The target is a baseplate protein.

Target sequence: MSDLEIKIKNDNGELVVKECKSLTVRDYRNYLIMQDELAKGDDPEHVKLDKQLTFMASLFEGLTVDMLYDKYNMYELNNALANLYVKLIGGEPEDPKETT

Starting minibinder sequence: SNRPVEELTREEKREHIEEAAEAFVREFGGQNEKLAKFPAEEAAKSEEAIREAYQFFGQYLLNNPPRSLREAVLLARVINRLSAYLQ

Structure prediction before any mutation:
Amino acid sequence: MSDLEIKIKNDNGELVVKECKSLTVRDYRNYLIMQDELAKGDDPEHVKLDKQLTFMASLFEGLTVDMLYDKYNMYELNNALANLYVKLIGGEPEDPKETT
Amino acid sequence: SNRPVEELTREEKREHIEEAAEAFVREFGGQNEKLAKFPAEEAAKSEEAIREAYQFFGQYLLNNPPRSLREAVLLARVINRLSAYLQ
């Protein structure tokens, strides 16, 4: 089973790899807390985004929210979040394939 | 005919998007009013519809992180198929 990775540009414009840590039940619990916060409030869209990017950055070593805001586009973000949530809930991303 | 995946026509790719969007809305539309109203049958009828679907499901993901594995897998399928078509 492969761990989840992302590729993202650093401040020098170089593409670096960031690896998702080994996910734990505490990470899943923190995910459930985030879901309840998002469902409960009338947060503005940018606050909802802040919370999700903060959560994502906490799971990848050396990844910061600023890197996600400044170096990722929306296609990269949506794909990474969708795949992260599959793995976080206990599933596995599909095997590597040509199309991704 | 038996064609490799990378040889699928754009119409065949659009059918795969529509199938995924319909499945997600059918199974999970009861939990979200905007999702229930999303016109999944029209999601892949044009390039504009596909871009609108991508914006909708991307925003849906950001507002509604999935609560179950099945929801997560089906939502990822929709988003990944839309992304792959638009790239």

Every structure and outcome here is a computed prediction, not a measurement.

## Trial 1: Tyr54 and Leu61

The binder's Tyr54 rests on target Tyr75 and hydrogen-bonds to Asn78 and the backbone of Met74 and Tyr75. Its Leu61, also in helix 4, lies against target Asn78, Leu81, Ala82 and Tyr85. Would the Tyr54Phe, Leu61Gln variant bind less well than the starting design?

No, it is predicted to bind better, and it becomes the current lead. Phe54 keeps contact with target Tyr75 and Asn78, while Gln61 retains most of leucine's packing and hydrogen-bonds to the target backbone at Asn78 and Ala82. That polar anchoring may help, though either change could be responsible.

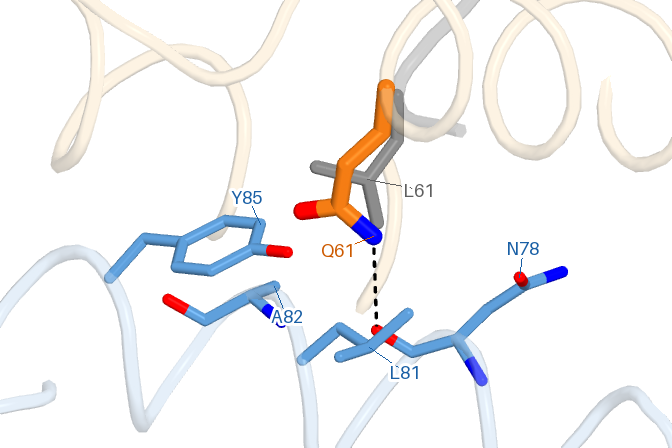
Leu61Gln beside target Asn78, Leu81, Ala82 and Tyr85, with the old side chain gray, the new one orange and target residues blue. Here and below, any dashes link polar atoms that lie close in one sampled model; the discussion ignores those that don't recur across predictions.

## Trial 2: Glu22 and Ala40

Neither Glu22 in binder helix 1 nor Ala40 in helix 3 touches the target consistently. Does the Glu22Arg, Ala40Val variant bind less well than the current lead?

No, it is predicted to bind about as well, so the lead stays. Both positions remain off the interface, which probably explains the tie. Binder Val5 and His16 pick up target Lys97 and Thr99 without evident benefit.

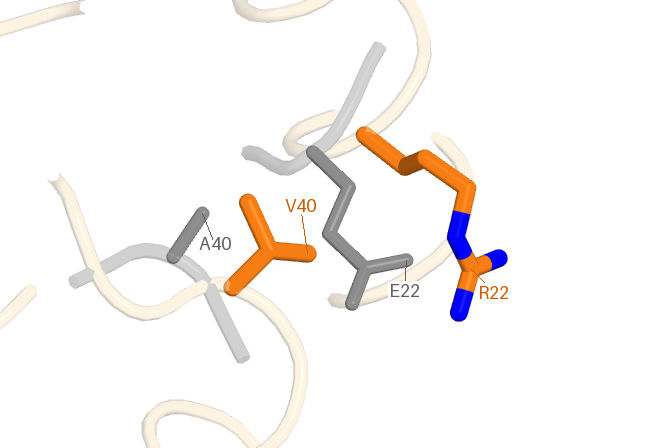
Glu22Arg and Ala40Val, with no target residue near enough to draw.

## Trial 3: Pro66 and Arg81

In a binder loop, Pro66 leans on target Tyr85, and its backbone hydrogen-bonds to target Tyr31 and Gln35. Binder Arg81, in helix 5, has no lasting target contact. Do Pro66Thr and Arg81Met reduce affinity?

Yes, predicted affinity falls sharply. Thr66 keeps the backbone bonds, but both it and binder Pro65 lose target Tyr85. Proline's rigid ring may hold this loop in shape.

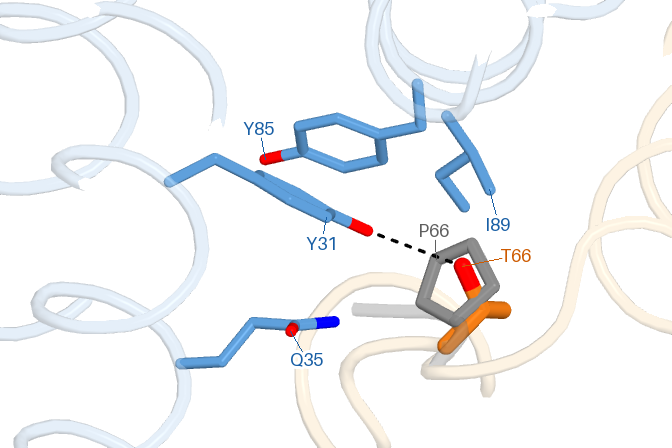
Pro66Thr with target Tyr31, Gln35, Tyr85 and Ile89.

## Trial 4: Leu62 and Ser83

Binder Leu62 touches target Leu49 and makes a backbone hydrogen bond to Gln52, while binder Ser83 hydrogen-bonds to target Asn79. Is the Leu62Val, Ser83Glu variant an upgrade or a downgrade?

Neither: the prediction is a sideways move, and the lead stays. Val62 keeps the backbone bond and meets target Lys48 and Leu49. Glu83 trades serine's hydrogen bond for packing against target Tyr75 and Asn79, perhaps an even exchange.

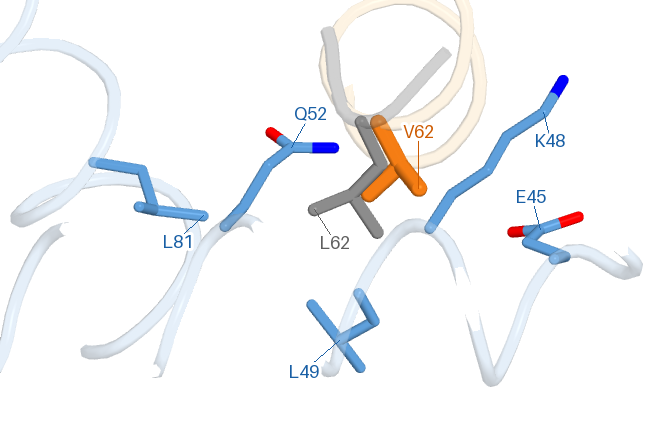
Leu62Val with target Lys48, Leu49 and Gln52.

## Trial 5: Arg67, Ala72 and Ile79

The binder's loop residue Arg67 grazes target Gln35 and Ile89. In its helix 5, Ala72 meets target Val86, and Ile79 meets target Asn78 and Ala82. Can Arg67Ser, Ala72Phe and Ile79Leu be regarded as beneficial?

No, they are predicted to be highly detrimental. No reliable complex emerges, so the new contacts are unknown. One possibility is that phenylalanine cannot fit where alanine did.

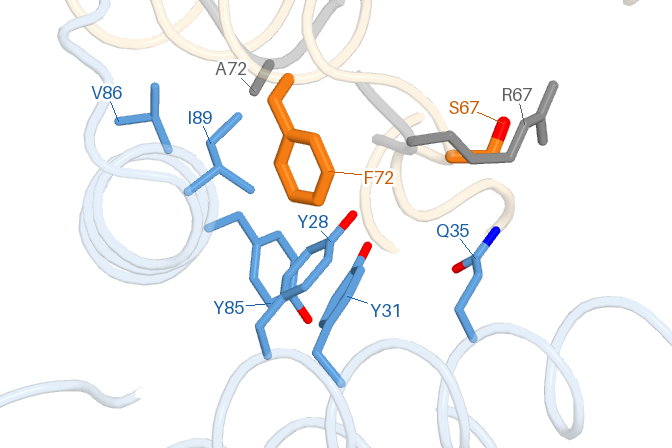
Ala72Phe and Arg67Ser with target Gln35, Val86 and Ile89.

## Trial 6: Gly58, Leu74 and Asn80

Gly58 in binder helix 4 brushes target Asn78. In helix 5, Leu74 is off the interface and Asn80 only skims target Asn79 and Asn83. Is the Gly58Ala, Leu74Ile, Asn80Leu variant worse at binding than the current lead?

No, it is predicted to be better, and all three changes carry forward. Leu80 nestles against target Asn79, Glu94 and Pro96, while binder Arg3 and Val5 pair backbone to backbone with target Thr99 and Lys97. Ala58 and Ile74 add no contacts, though alanine may steady the helix. No single change can take the credit.

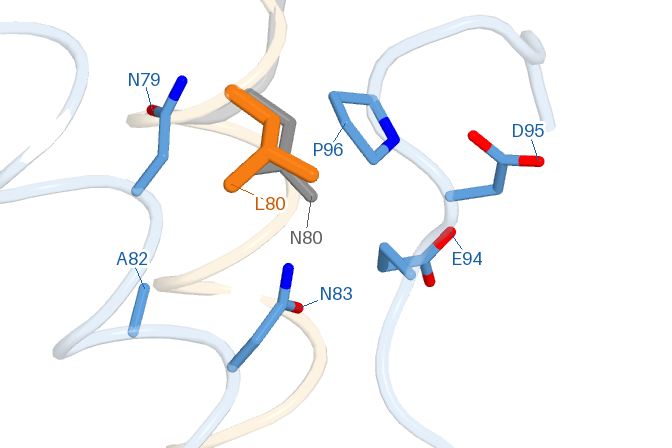
Asn80Leu with target Asn79, Asn83, Glu94 and Pro96.

## Trial 7: Ile79 and Leu80

Binder Ile79 sits against target Asn78, and its neighbor Leu80 against target Asn79, Glu94 and Pro96. Would the Ile79Trp, Leu80Ala variant bind less well?

Yes, it is expected to bind far less well. Trp79 spreads over target Asn78, Asn79 and Ala82, while Ala80 keeps only target Pro96. Binder Phe54 and Gln61 both lose contacts, suggesting that the bulky ring crowds helix 4.

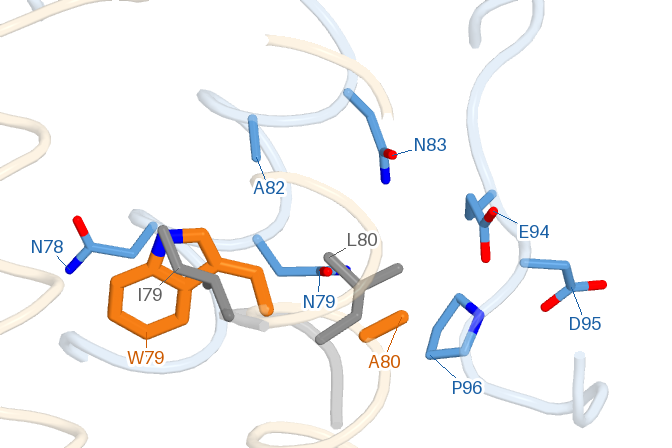
Leu80Ala and Ile79Trp with target Asn78, Asn79, Ala82 and Pro96.

## Trial 8: Asn63 and Ile79

Asn63 in binder helix 4 hydrogen-bonds to target Lys48, and binder Ile79 touches target Asn78. Does the Asn63Gly, Ile79Val variant bind less well?

Yes, predicted binding is much weaker, with no dependable bound arrangement. Glycine has no side chain to offer the lysine and valine shortens the reach at 79, so either could contribute.

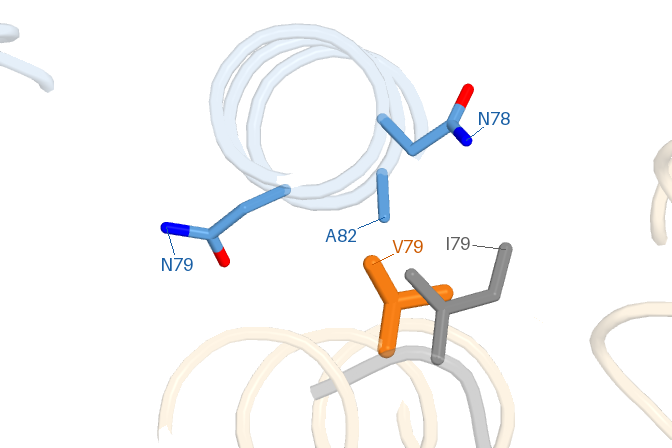
Ile79Val with target Asn78, Asn79 and Ala82.

## Trial 9: Leu69 and Leu86

At opposite ends of binder helix 5, Leu69 contacts target Gly91 and Leu86 contacts target Tyr75. Do Leu69Met and Leu86Phe reduce affinity?

Yes, they reduce the computed affinity. Met69 extends across target Ile89, Gly90 and Gly91, and Phe86 stays on target Tyr75. These contacts do not explain the decline.

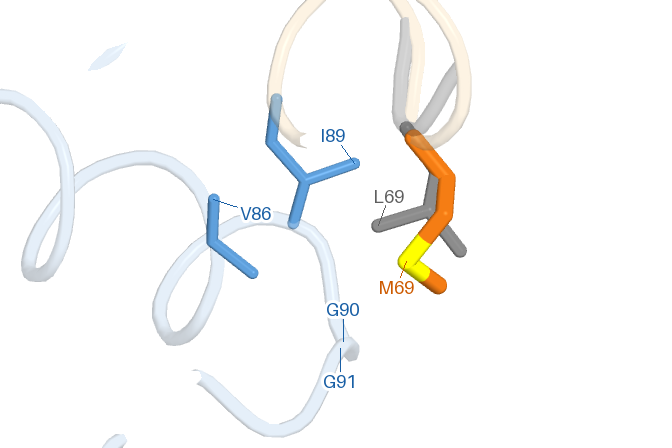
Leu69Met with target Val86, Ile89, Gly90 and Gly91.

## Trial 10: Ser1, Gln61 and Leu80

Binder Ser1 lightly touches target Thr99 and Thr100. Its Gln61 hydrogen-bonds to target Asn78 and Ala82, and its Leu80 covers target Asn79, Glu94 and Pro96. Is the Ser1Val, Gln61Glu, Leu80Gln variant an upgrade or a downgrade?

It is a predicted downgrade. Val1 makes no regular contact, Glu61 loses target Asn78 and Leu81, and Gln80 holds only target Pro96, adding a bond to its backbone. Charged glutamate lacks glutamine's hydrogen-bond donor, which may make it a poorer partner for backbone carbonyls.

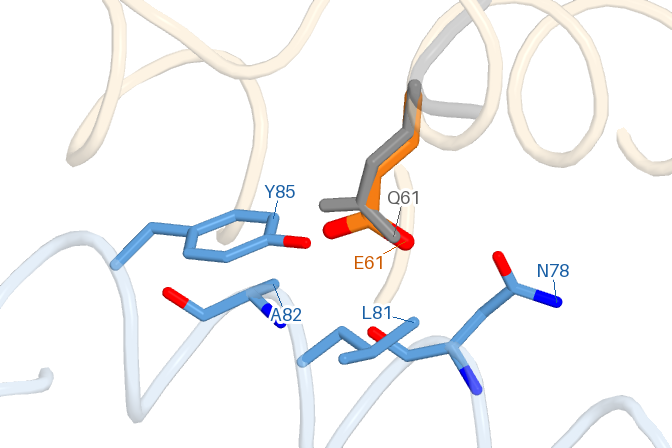
Gln61Glu with target Asn78, Leu81, Ala82 and Tyr85.

## Trial 11: Phe54 and Ala72

Binder Phe54 lies across target Met74, Tyr75 and Asn78, and binder Ala72 faces target Val86. Can Phe54Ile and Ala72Phe be considered beneficial?

No, modelled binding suffers badly, and the binder cannot be placed with confidence. Both trials with Phe72 end this way, hinting at too little room there, although neither isolates it.

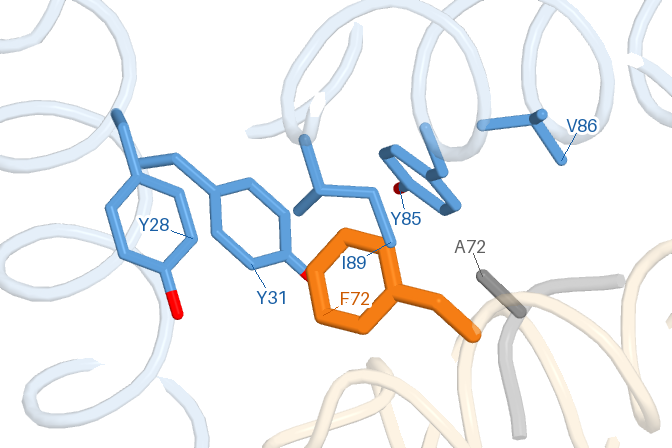
Ala72Phe with target Tyr85, Val86 and Ile89.

## Trial 12: Ala58, Asn63 and Leu86

On the binder, Ala58 just reaches target Asn78, Asn63 hydrogen-bonds to target Lys48, and Leu86 rests on target Tyr75. Is the Ala58Leu, Asn63Phe, Leu86Ala variant worse at binding?

Yes, it is predicted to be far worse. Leu58 meets target Met74 and Asn78, Ala86 still touches target Tyr75, and Phe63 lies against target Glu45 and Lys48 without a hydrogen bond. An oily ring probably suits those charges poorly.

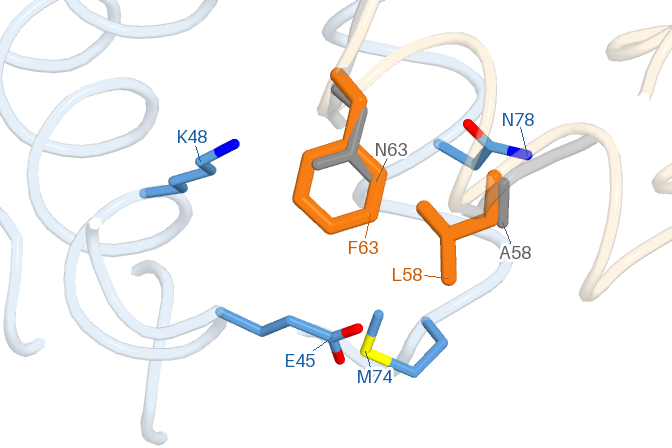
Asn63Phe and Ala58Leu with target Glu45, Lys48, Met74 and Asn78.

## Trial 13: Gln61, Ile79 and Gln87

Binder Gln61 engages target Asn78, Leu81, Ala82 and Tyr85. The binder's Ile79 touches target Asn78, and its terminal Gln87 touches target Tyr75. Would the Gln61Ser, Ile79His, Gln87Val variant bind less well?

Yes, much less well by prediction. His79 and Val87 keep their partners, but Ser61 loses all of glutamine's and merely grazes target Gln52. Serine is likely too short for this site.

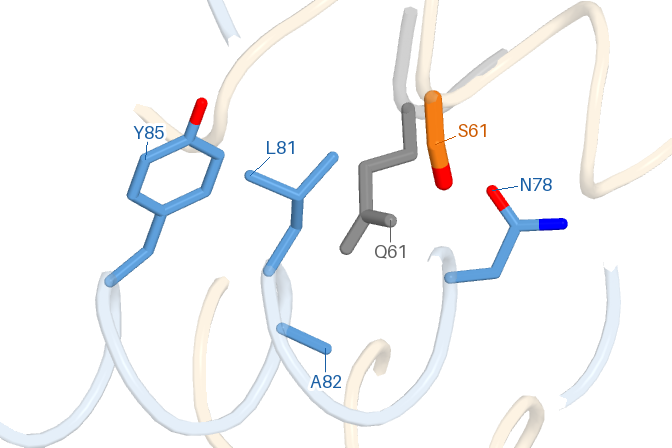
Gln61Ser with target Asn78, Leu81, Ala82 and Tyr85.

## Trial 14: Gln59 and Pro65

Gln59 in binder helix 4 hydrogen-bonds to target Glu45. In the following loop, Pro65 fits against target Tyr31, Leu38 and Tyr85, with a backbone bond to Gln35. Does the Gln59Tyr, Pro65Gln variant bind less well?

Yes, computed binding drops steeply. Tyr59 still bonds to target Glu45, but Gln65 keeps only target Gln35 and Leu38. The binder shifts and loses its backbone pairing with the target's tail, plausibly because proline helped seat it against the tyrosines.

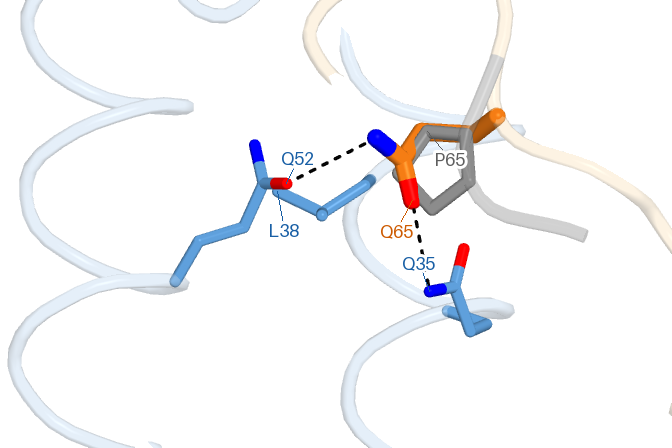
Pro65Gln with target Gln35, Leu38 and Gln52, the old binder overlaid on the new pose.

## Trial 15: Leu8 and Arg67

In the binder's loops, Leu8 touches target Thr99, while Arg67 now hydrogen-bonds to target Gln35 and forms a salt bridge with target Asp36. Do Leu8Ala and Arg67Glu reduce affinity?

Yes, predicted affinity goes down. Ala8 loses its contact, Glu67 only skims the target, and the backbone pairing with the tail disappears. Repulsion from target Asp36 and a looser hold on the tail are both plausible causes.

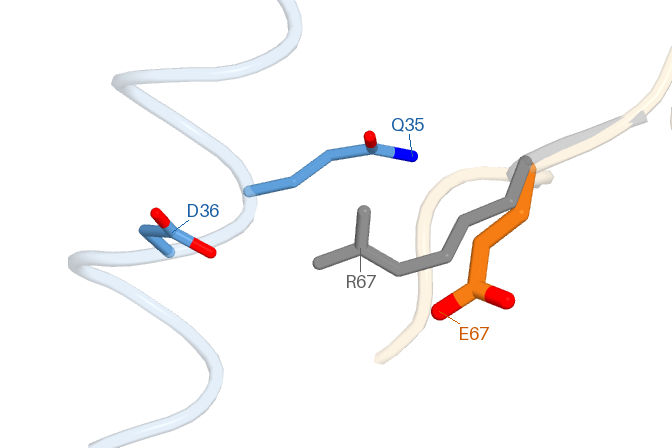
Arg67Glu with target Gln35 and Asp36.

## Trial 16: Phe54 and Leu69

Binder Phe54 spans target Met74, Tyr75 and Asn78, and binder Leu69 meets target Gly91. Is the Phe54Leu, Leu69Phe variant an upgrade or a downgrade?

The prediction is a large downgrade. Phe69 adds target Ile89 and Gly90, but Leu54 retains only target Tyr75, and the tail pairing is lost. Position 54 may need the breadth of an aromatic ring.

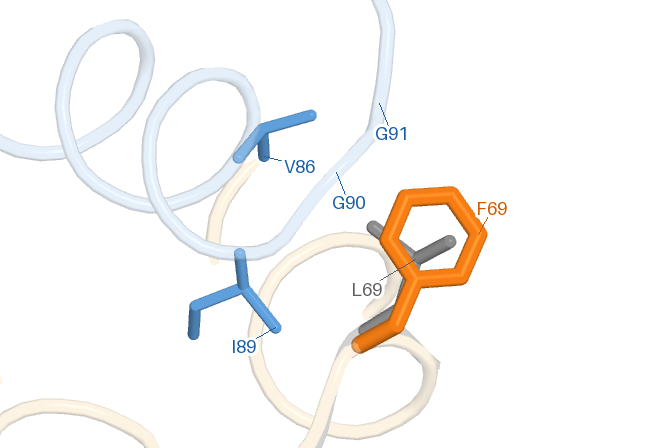
Leu69Phe with target Val86, Ile89, Gly90 and Gly91.

## Trial 17: Ala40 and Leu80

Binder Ala40 is off the interface, while binder Leu80 lies against target Asn79, Glu94 and Pro96. Can Ala40Val and Leu80Asn be regarded as beneficial?

Yes, predicted binding improves, and this becomes the current lead. The restored Asn80 hydrogen-bonds to target Asn83, and an amide may suit these largely polar surroundings. Val40 makes no steady contact and was part of the tie in trial 2, so Asn80 is the likelier cause. The gain in trial 6 may therefore owe little to leucine.

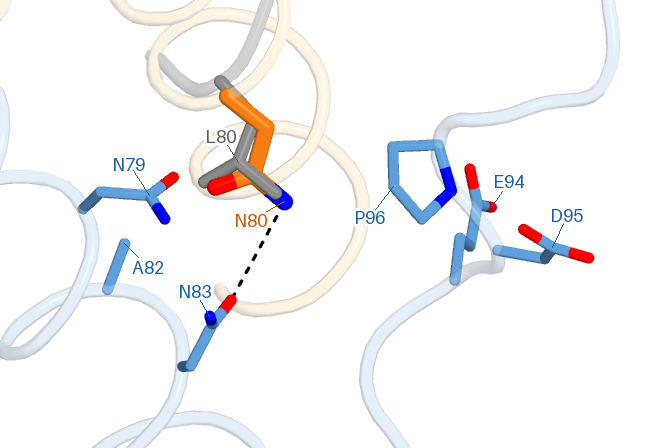
Leu80Asn with target Asn79, Asn83, Glu94 and Pro96.

## Trial 18: His16, Ala21 and Asn63

In binder helix 1, His16 touches target Thr99 and Ala21 has no regular target partner. Binder Asn63 hydrogen-bonds to target Glu45 and Lys48. Is the His16Glu, Ala21Val, Asn63Gln variant worse at binding than the current lead?

Yes, it is predicted to be much worse. Gln63 keeps target Glu45 but loses Lys48, Val21 stays off the interface, and binder Glu16 and Leu8 both miss target Thr99. The longer amide may fit poorly between the charges, though the loosened tail could matter too.

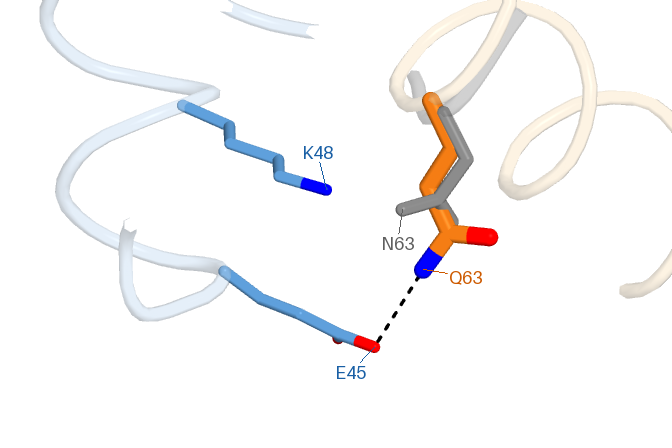
Asn63Gln with target Glu45 and Lys48.

## What this target wants

The best design comes from trial 17. It carries Ala40Val, Tyr54Phe, Gly58Ala, Leu61Gln and Leu74Ile, and is predicted to bind far better than the start, with a confidently modelled interface.

Final sequence: SNRPVEELTREEKREHIEEAAEAFVREFGGQNEKLAKFPVEEAAKSEEAIREAFQFFAQYQLNNPPRSLREAVILARVINRLSAYLQ

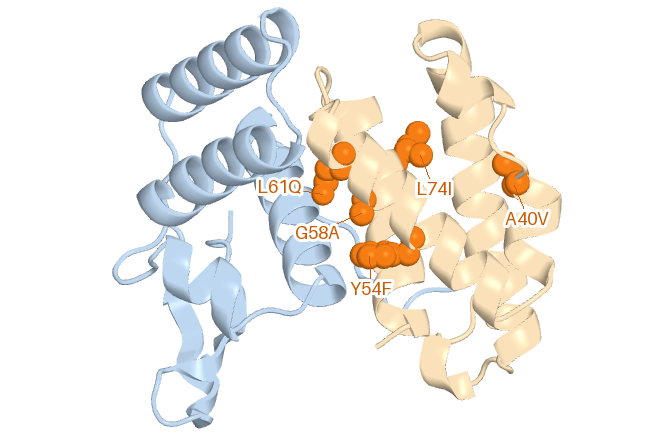
The whole final complex, with the target pale blue, the binder pale orange and side chains that differ from the start as orange spheres.

Because the changes came in groups, preferences at single positions are inferences. On binder helix 4, the predictions favor an aromatic Phe54 over target Tyr75, a neutral Gln61 that reaches the target backbone, and a short, polar Asn63 between target Glu45 and Lys48. In the loop, they favor rigid Pro65 and Pro66 against target Tyr85, and a positive Arg67 near target Asp36.

On helix 5, they favor a small Ala72 facing target Val86, a branched Ile79 over target Asn78, a polar Asn80 bonding to target Asn83, and leucines at 69 and 86. The binder's Arg3, Val5, Leu8 and His16 hold the target's tail, while binder positions 62 and 83 allow some variation.

The predictions disfavor bulk at binder positions 72 and 79, acids at 61 and 67, a short side chain at 61, and replacing Asn63, Pro65, Pro66 or the ring at 54. Several larger side chains touch more of the target in designs that fare worse, so added contact alone is a poor guide.